Target, the Clostridia UPF0102 protein DBX63_05305 (possibly one domain of it): MNRRELGALGEALALRYMQERGFVLLAKNYRALRCEIDLVLRDGKTIVFAEVKTRAASSAYGLGREAVTAAKQRNIAKAAAAYLAAYSLYDACVRFDVLEVDAANNSVTHIPGAFTL

Starting design, a 64-residue minibinder: DNGFPIGKINLDGKTYIVVLVREDGELKLRVYSVDKKSGKLKPLDPKKDKEEYKRVLKEFREQQ

Backbone model:
């Protein structure tokens, strides 16, 4: 499985995981301001901007839960603001989540509020 | 420490700062204008200043 196929599988697993838990998909691979958000979801009144981290093999050392770098956090936050503006979501509560996908085991770890800026 | 600036917008001769802030335990998008006389940051209300708020965020989307 090449990198592109692995990424697509990981996003599909993550989305299914979240939908099974009542999250509503608003957008996939949203691009704005030269940045990308893997999943935009709604959880009640909260708009959730989720980063999906996929690995092909289980490893304690290759954690998808590693902190999203400060640069990546800023990029995600900029794209999130662009999303909120595009859809007139000016009063929405915002949360940034990480979804770690272990493609070898088809498992997803959801880290809600992974960064808060 | 309650805010993370993510953009600076110059529009109609005014300067604005786009920020993600923590309010009442929740993270929210906020826009501030710079008062040229005082130099203080003045929050825009997304309801009372609706059109100005929308224009600033539109420019933010396009400029960045």
């Amino acid at each position: 499985m090449n990198r592109r196929e692995l990424g697509a599988l990981g996003e599909a697993l993550a989305l299914r995981y979240m939908q099974e838990r009542g999250f509503v998909l608003l957008a996939k691979n949203y691009r704005a301001l030269r940045c990308e958000i893997d999943l935009v979801l709604r959880d009640g009144k909260t708009i959730v901007f989720a980063e999906v981290k996929t690995r092909a093999a289980s490893s304690a050392y290759g954690l998808g839960r590693e902190a999203v770098t400060a640069a990546k956090q800023r990029n995600i936050a900029k794209a999130a603001a662009a999303y909120l503006a595009a859809y007139s979501l000016y009063d929405a509560c915002v949360r940034f989540d990480v979804l770690e996908v272990d493609a070898a085991n088809n498992s997803v770890t959801h880290i809600p509020g992974a960064f808060t800026l | 420490d309650n805010g993370f600036p993510i953009g600076k917008i110059n529009l109609d001769g005014k300067t604005y700062i786009v920020v993600l802030v923590r309010e009442d335990g929740e993270l929210k998008l906020r826009v501030y204008s710079v008062d040229k006389k005082s130099g203080k940051l003045k929050p825009l209300d997304p309801k009372k200043d609706k059109e100005e708020y929308k224009r600033v965020l539109k420019e933010f989307r396009e400029q960045q």

The site on the target combined a helical face running from Arg74 to Ala86, a strand carrying Cys93, Val94 and Phe96, and loop residues including Leu33, Ser88, Tyr90, Thr116 and Leu117. Every structure and outcome here was computed, and none was tested at the bench.

At the start, binder Phe4, Ile6 and Leu20, on the first two strands, covered the area around target Ala77 and Leu117. Binder Leu27, on the third strand, made a backbone hydrogen bond with target Val94, while the binder's helix lay across target Ala81, Ala82, Ala85, Ala86 and Tyr90. Each design was made from, and compared with, the best one so far, which I call the reference.

## Design 1: p.Tyr53Arg

With p.Tyr53Arg installed, the design was predicted to be an inferior binder to the starting sequence. Tyr53, in the binder's helix, had rested against target Tyr90, and with arginine there the complex could not be modelled reliably. A flexible, charged chain was probably a poor substitute for an aromatic ring.

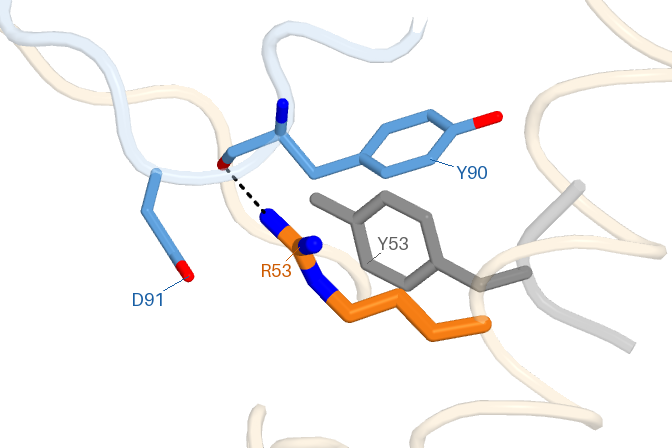
Binder p.Tyr53Arg near target Tyr90 and Asp91, with the old side chain in gray, the new one in orange and target residues in blue. The close-ups each come from a single predicted structure, whose polar contacts are dashed; the text follows the consensus of the predictions, so the two can differ.

## Design 2: p.Tyr53Asp

After p.Tyr53Asp, the binder showed a large predicted loss in affinity, and its placement on the target was again uncertain. Aspartate is short and offers little surface to target Tyr90. Since both charges had fared badly, the missing ring looked a likelier cause than the sign of the charge.

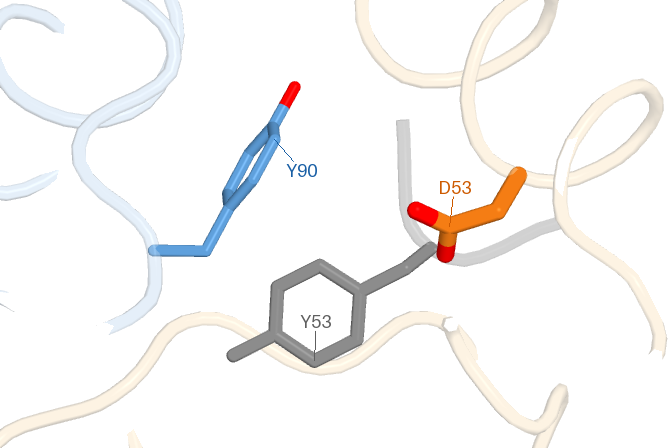
Binder p.Tyr53Asp beside target Tyr90.

## Design 3: p.Lys54Glu

The helix mutation p.Lys54Glu strengthened predicted binding, and this design became the reference. Glutamate leaned on target Tyr90 just as lysine had, and binder Pro46, in a loop, now reached that ring too. No salt bridge to the target appeared. Reversing a charge in this lysine-rich stretch may have helped the loop and helix settle around Tyr90.

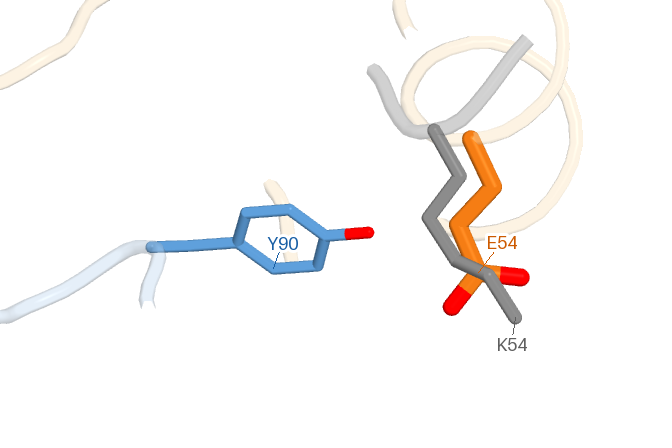
Binder p.Lys54Glu beside target Tyr90.

## Design 4: p.Glu26Ile + p.Glu54Pro

Relative to the reference, p.Glu26Ile + p.Glu54Pro greatly weakened the predicted association. Binder Glu26, on the third strand, had touched target Cys93, and binder Glu54 had touched target Tyr90, but the double mutant gave no dependable complex. Proline within a helix removes a backbone hydrogen bond and is an obvious suspect, though neither mutation was tried alone.

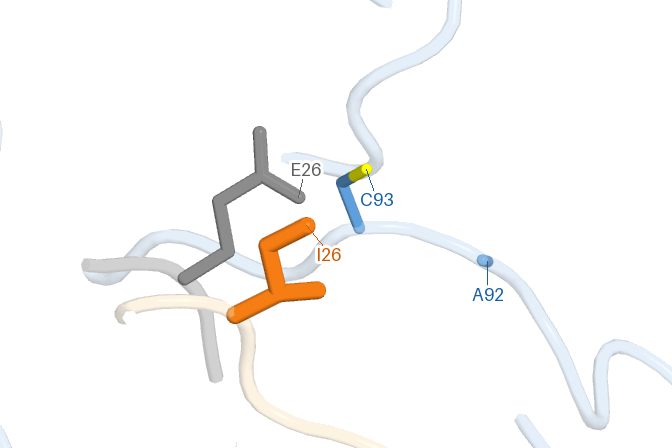
Binder p.Glu26Ile near target Ala92 and Cys93.

## Design 5: p.Phe4Tyr + p.Arg30Glu

What p.Phe4Tyr + p.Arg30Glu did to predicted binding was weaken it sharply. Binder Phe4 had lain against target Arg74, Ala77 and Leu117, while binder Arg30, on the third strand, only grazed target Tyr90. The mutant could not be placed with any certainty. Reversing a charge is chemically more drastic than adding a hydroxyl, but this design could not separate the two.

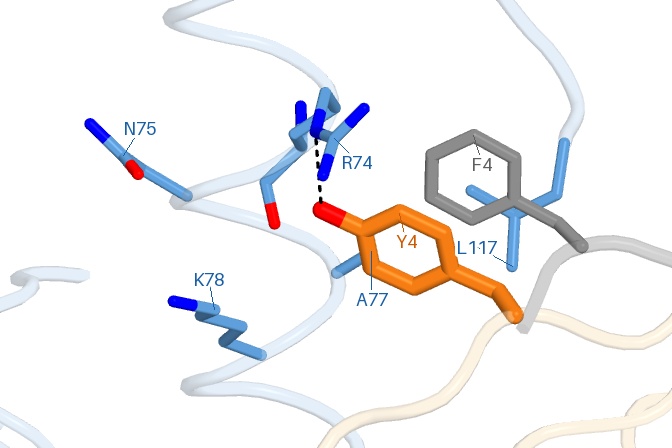
Binder p.Phe4Tyr among target Arg74, Asn75, Ala77, Lys78 and Leu117.

## Design 6: p.Glu26His

With p.Glu26His installed, the design was expected to be a far inferior binder. Glu26 had sat against target Cys93, and histidine left the binding mode unresolved. The neighbouring binder Leu27 pairs with the target's backbone, so a ring or a lost negative charge here might have disturbed that pairing.

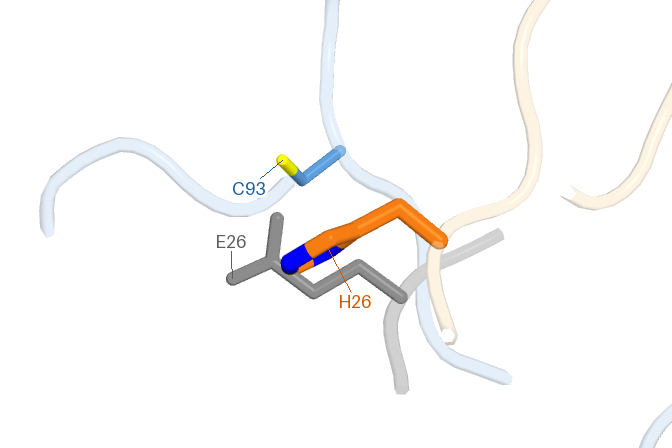
Binder p.Glu26His beside target Cys93.

## Design 7: p.Tyr53Arg

After p.Tyr53Arg, this time alongside Glu54, the binder showed a large loss in predicted affinity. Arginine did reach target Tyr90, as tyrosine had, but binder Pro46 lost its contact with that ring. This suggested that Tyr53 also helped hold the nearby binder loop in position.

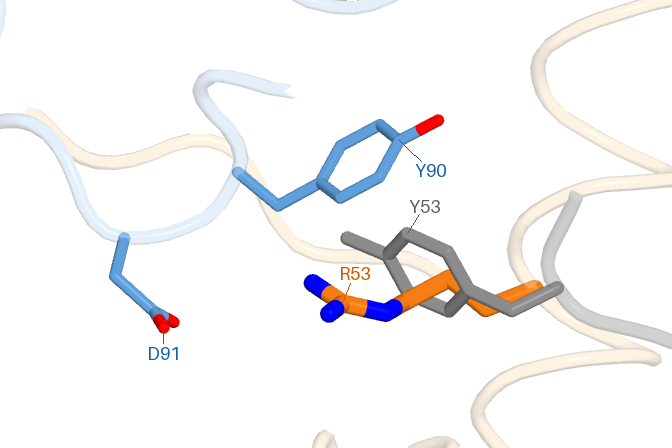
Binder p.Tyr53Arg near target Tyr90 and Asp91.

## Design 8: p.Glu54Gly

The helix mutation p.Glu54Gly weakened predicted binding. Glutamate had lain against target Tyr90, whereas glycine made no consistent contact with the target. Glycine has no side chain to offer and also tends to loosen helices, and either effect could have contributed.

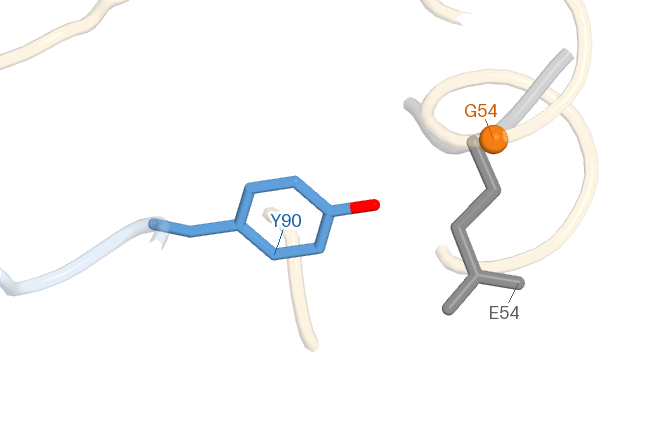
Binder p.Glu54Gly near target Tyr90.

## Design 9: p.Glu26Asp

Relative to the reference, p.Glu26Asp did not appreciably alter the predicted association, so Glu26 stayed. Aspartate kept the contact with target Cys93 despite being one methylene shorter. Set beside the histidine result, this suggested that an acidic group mattered more here than exact length.

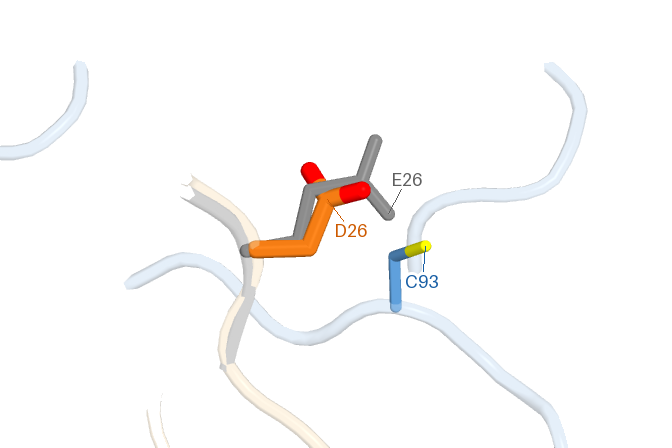
Binder p.Glu26Asp beside target Cys93.

## Design 10: p.Arg30Asn

What p.Arg30Asn did to modelled binding was weaken it. Arginine had only brushed target Tyr90, but asparagine made no lasting target contact, and binder Pro46 came away from Tyr90 too. Arginine's reach or positive charge apparently counted for more than its light contact implied, which would also fit the result with glutamate in design 5.

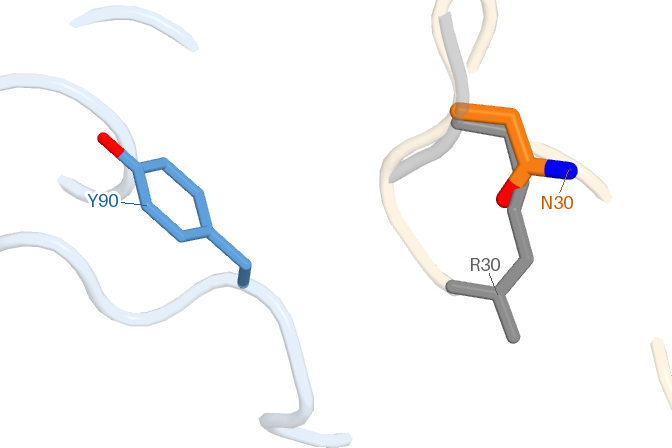
Binder p.Arg30Asn near target Tyr90.

## Design 11: p.Phe4His

With p.Phe4His installed, the design was predicted to be a roughly equivalent binder, and it was not carried forward. Of phenylalanine's partners on the target, Arg74, Ala77 and Leu117, histidine kept only Leu117. Binder Ile6 meanwhile picked up target Lys78, which may have compensated. This position on the first strand seemed to accept a smaller, more polar ring.

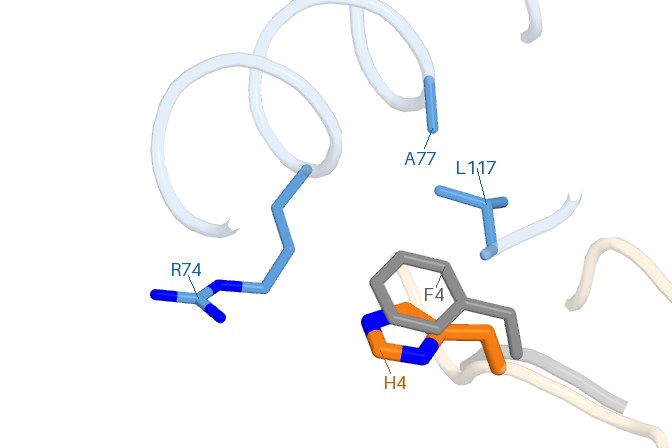
Binder p.Phe4His near target Arg74, Ala77 and Leu117.

## Design 12: p.Leu57Glu + p.Arg61Lys

After p.Leu57Glu + p.Arg61Lys, the binder showed a steep drop in predicted affinity. In the binder's helix, Leu57 had covered target Ala85 and Tyr90, and Arg61 had stretched over target Ala82, Ala85 and Ala86. No trustworthy arrangement emerged for the mutant. A carboxylate would be costly to bury against this largely nonpolar surface, but the lysine may have contributed as well.

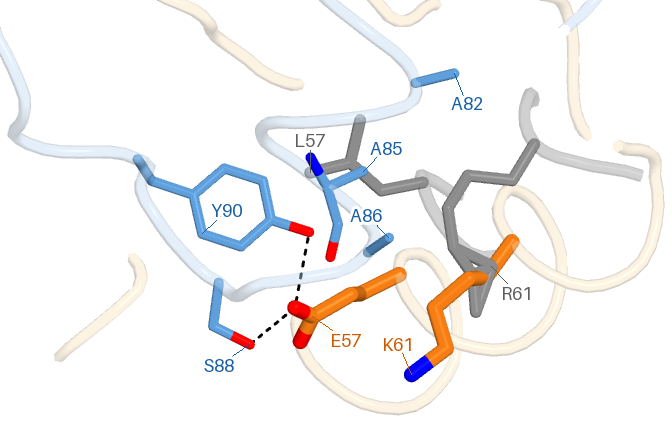
Binder p.Leu57Glu + p.Arg61Lys facing target Ala82, Ala85, Ala86, Ser88 and Tyr90.

## Design 13: p.Leu57Ile

The isomer swap p.Leu57Ile greatly weakened predicted binding. Leucine had fitted against target Ala85 and Tyr90, yet with isoleucine the complex was poorly defined. Hydrophobicity alone was evidently not enough. Isoleucine branches right beside the backbone, which suits a helix less well and may have crowded the target.

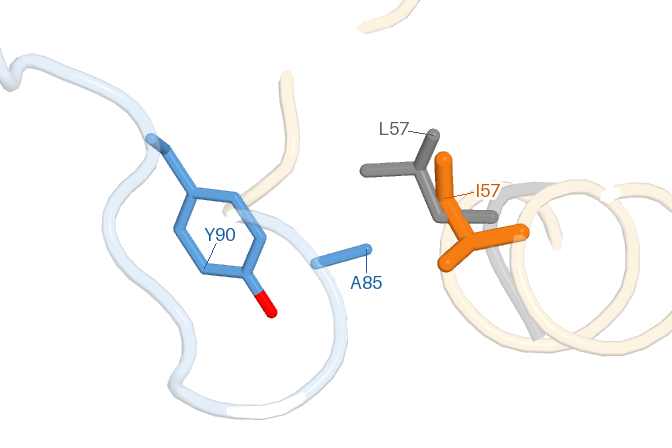
Binder p.Leu57Ile near target Ala85 and Tyr90.

## Design 14: p.Arg61Gln

Relative to the reference, p.Arg61Gln weakened the predicted association. Glutamine kept the contacts with target Ala82 and Ala85 and added a hydrogen bond to the Ala82 backbone, while binder Gln64 touched target Leu33. However, it no longer reached target Ala86. Covering the alanines was perhaps worth more than a hydrogen bond that water could equally supply.

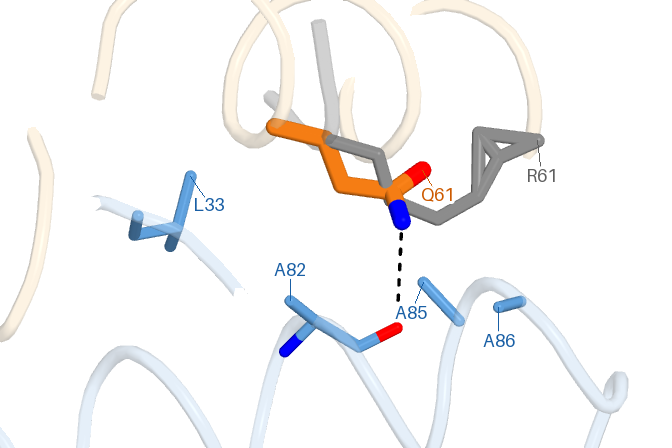
Binder p.Arg61Gln near target Leu33, Ala82, Ala85 and Ala86.

## Design 15: p.Phe4Tyr + p.Arg61Leu

What p.Phe4Tyr + p.Arg61Leu did to predicted binding was strengthen it, and both mutations entered the reference. Leucine covered target Ala82, Ala85 and Ala86 as arginine had, now with a wholly nonpolar side chain. Tyrosine kept target Ala77 and Leu117 but lost Arg74.

The rest of the interface shifted too. Binder Ile6 gained target Ala77 and Lys78, and binder Leu29 gained Ala85, while binder Leu20 lost target Phe96 and Leu117, and binder Leu27 lost Thr116. Leucine against alanines is an appealing explanation, but neither mutation was isolated. Tyr4 was at least tolerable, which pointed further toward p.Arg30Glu as the trouble in design 5.

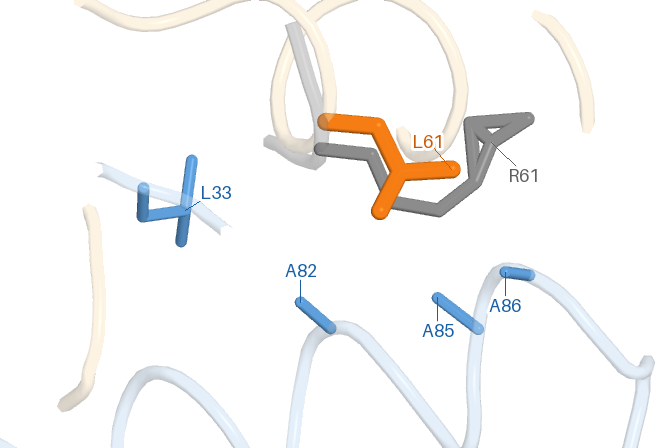
Binder p.Arg61Leu near target Leu33, Ala82, Ala85 and Ala86.

## Design 16: p.Leu57Lys

With p.Leu57Lys installed, the design was predicted to be a far superior binder, and it became the reference. Leucine had contacted target Ala85 and Tyr90. Lysine kept Ala85, gave up Tyr90 and made a hydrogen bond to target Ser88, while binder Leu61 slipped off Ala85.

Lysine probably suited this spot because its unbranched carbon chain could lie over the alanine while its amine reached a polar partner at the edge of the patch. Isoleucine and glutamate could not offer that combination, although both were tried on an earlier reference.

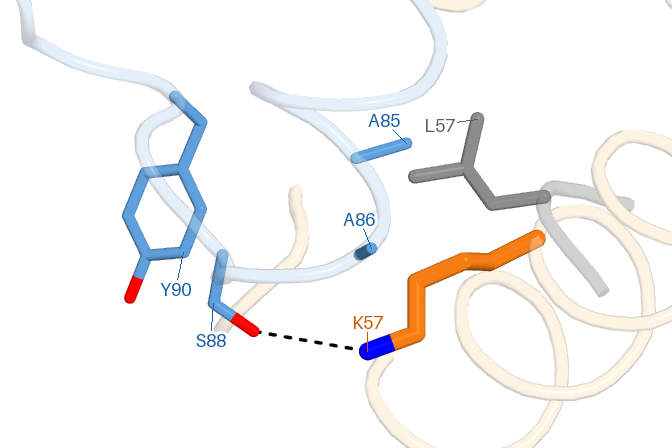
Binder p.Leu57Lys near target Ala85, Ala86, Ser88 and Tyr90.

## Design 17: p.Tyr53Arg

After p.Tyr53Arg on this newer reference, the binder showed a large loss in expected affinity. Tyr53 had by now only skimmed target Tyr90, and arginine made fuller contact with it, as did binder Leu29. But binder Pro46 lost Tyr90, and the hydrogen bond from binder Lys57 to target Ser88 disappeared. Tyrosine's value therefore seemed to lie largely in organizing its neighbours.

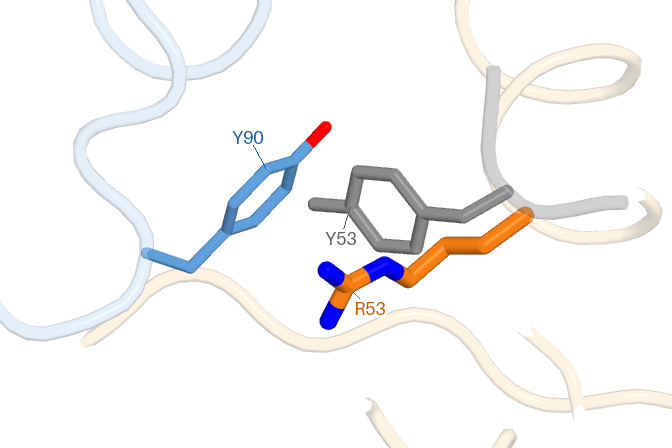
Binder p.Tyr53Arg beside target Tyr90.

## Design 18: p.Leu27Phe + p.Leu61Gln

The strand and helix pair p.Leu27Phe + p.Leu61Gln severely weakened predicted binding. Binder Leu27 had paired with the backbone of target Val94 and nestled against Phe96, and binder Leu61 had covered target Ala82 and Ala86. The mutant had no well-defined docking position. Phenylalanine may have been too bulky for the strand pairing, but glutamine at 61 had already been unfavorable in design 14, so the blame could not be assigned.

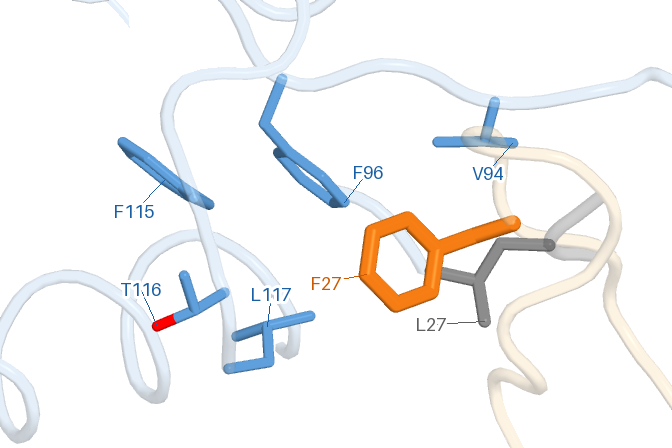
Binder p.Leu27Phe among target Val94, Phe96, Phe115, Thr116 and Leu117.

## What the predictions favor

The best overall was design 16, carrying p.Phe4Tyr + p.Lys54Glu + p.Leu57Lys + p.Arg61Leu. It was predicted to bind far better than the start, with a confidently modelled interface.

Final sequence: DNGYPIGKINLDGKTYIVVLVREDGELKLRVYSVDKKSGKLKPLDPKKDKEEYERVKKEFLEQQ

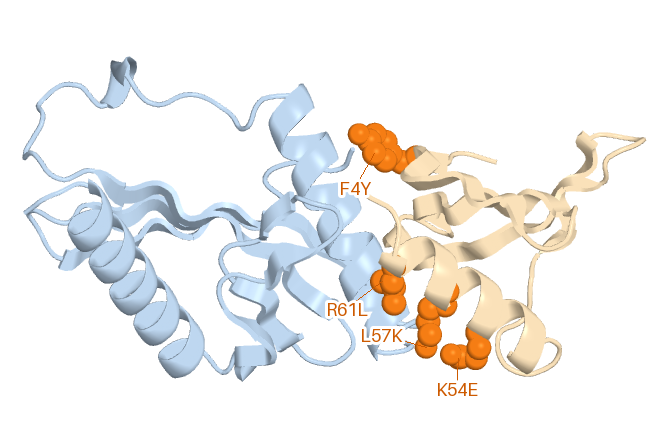
The whole final complex, with the target in pale blue, the binder in pale orange and the side chains that differ from the start as orange spheres.

The predictions favored nonpolar cover for the target's alanine-rich helix, supplied by binder Ile6, Leu20, Leu29, Phe60 and Leu61, though of these only position 61 was varied. At 57 they favored lysine, which crossed target Ala85 to reach Ser88. Position 4 accepted several rings against target Leu117. Along the target's strand, the favored arrangement kept binder Leu27 paired with Val94 and an acidic residue at 26 beside Cys93, with binder Arg22 hydrogen bonded to the backbone of target Thr116.

Around target Tyr90, the models favored keeping binder Arg30, which bonded to its backbone in the final complex, and binder Pro46 and Lys47 lay against it. They also favored Tyr53 and Glu54, although neither was among the final direct contacts, so their role may be a supporting one.

The changes to avoid, on these predictions, were arginine or aspartate at 53, glycine at 54, histidine at 26, asparagine at 30, isoleucine at 57 and glutamine at 61. Isoleucine at 26, phenylalanine at 27, glutamate at 30 or 57, proline at 54 and lysine at 61 appeared only in unfavorable pairs, so each remained a suspect without an individual verdict.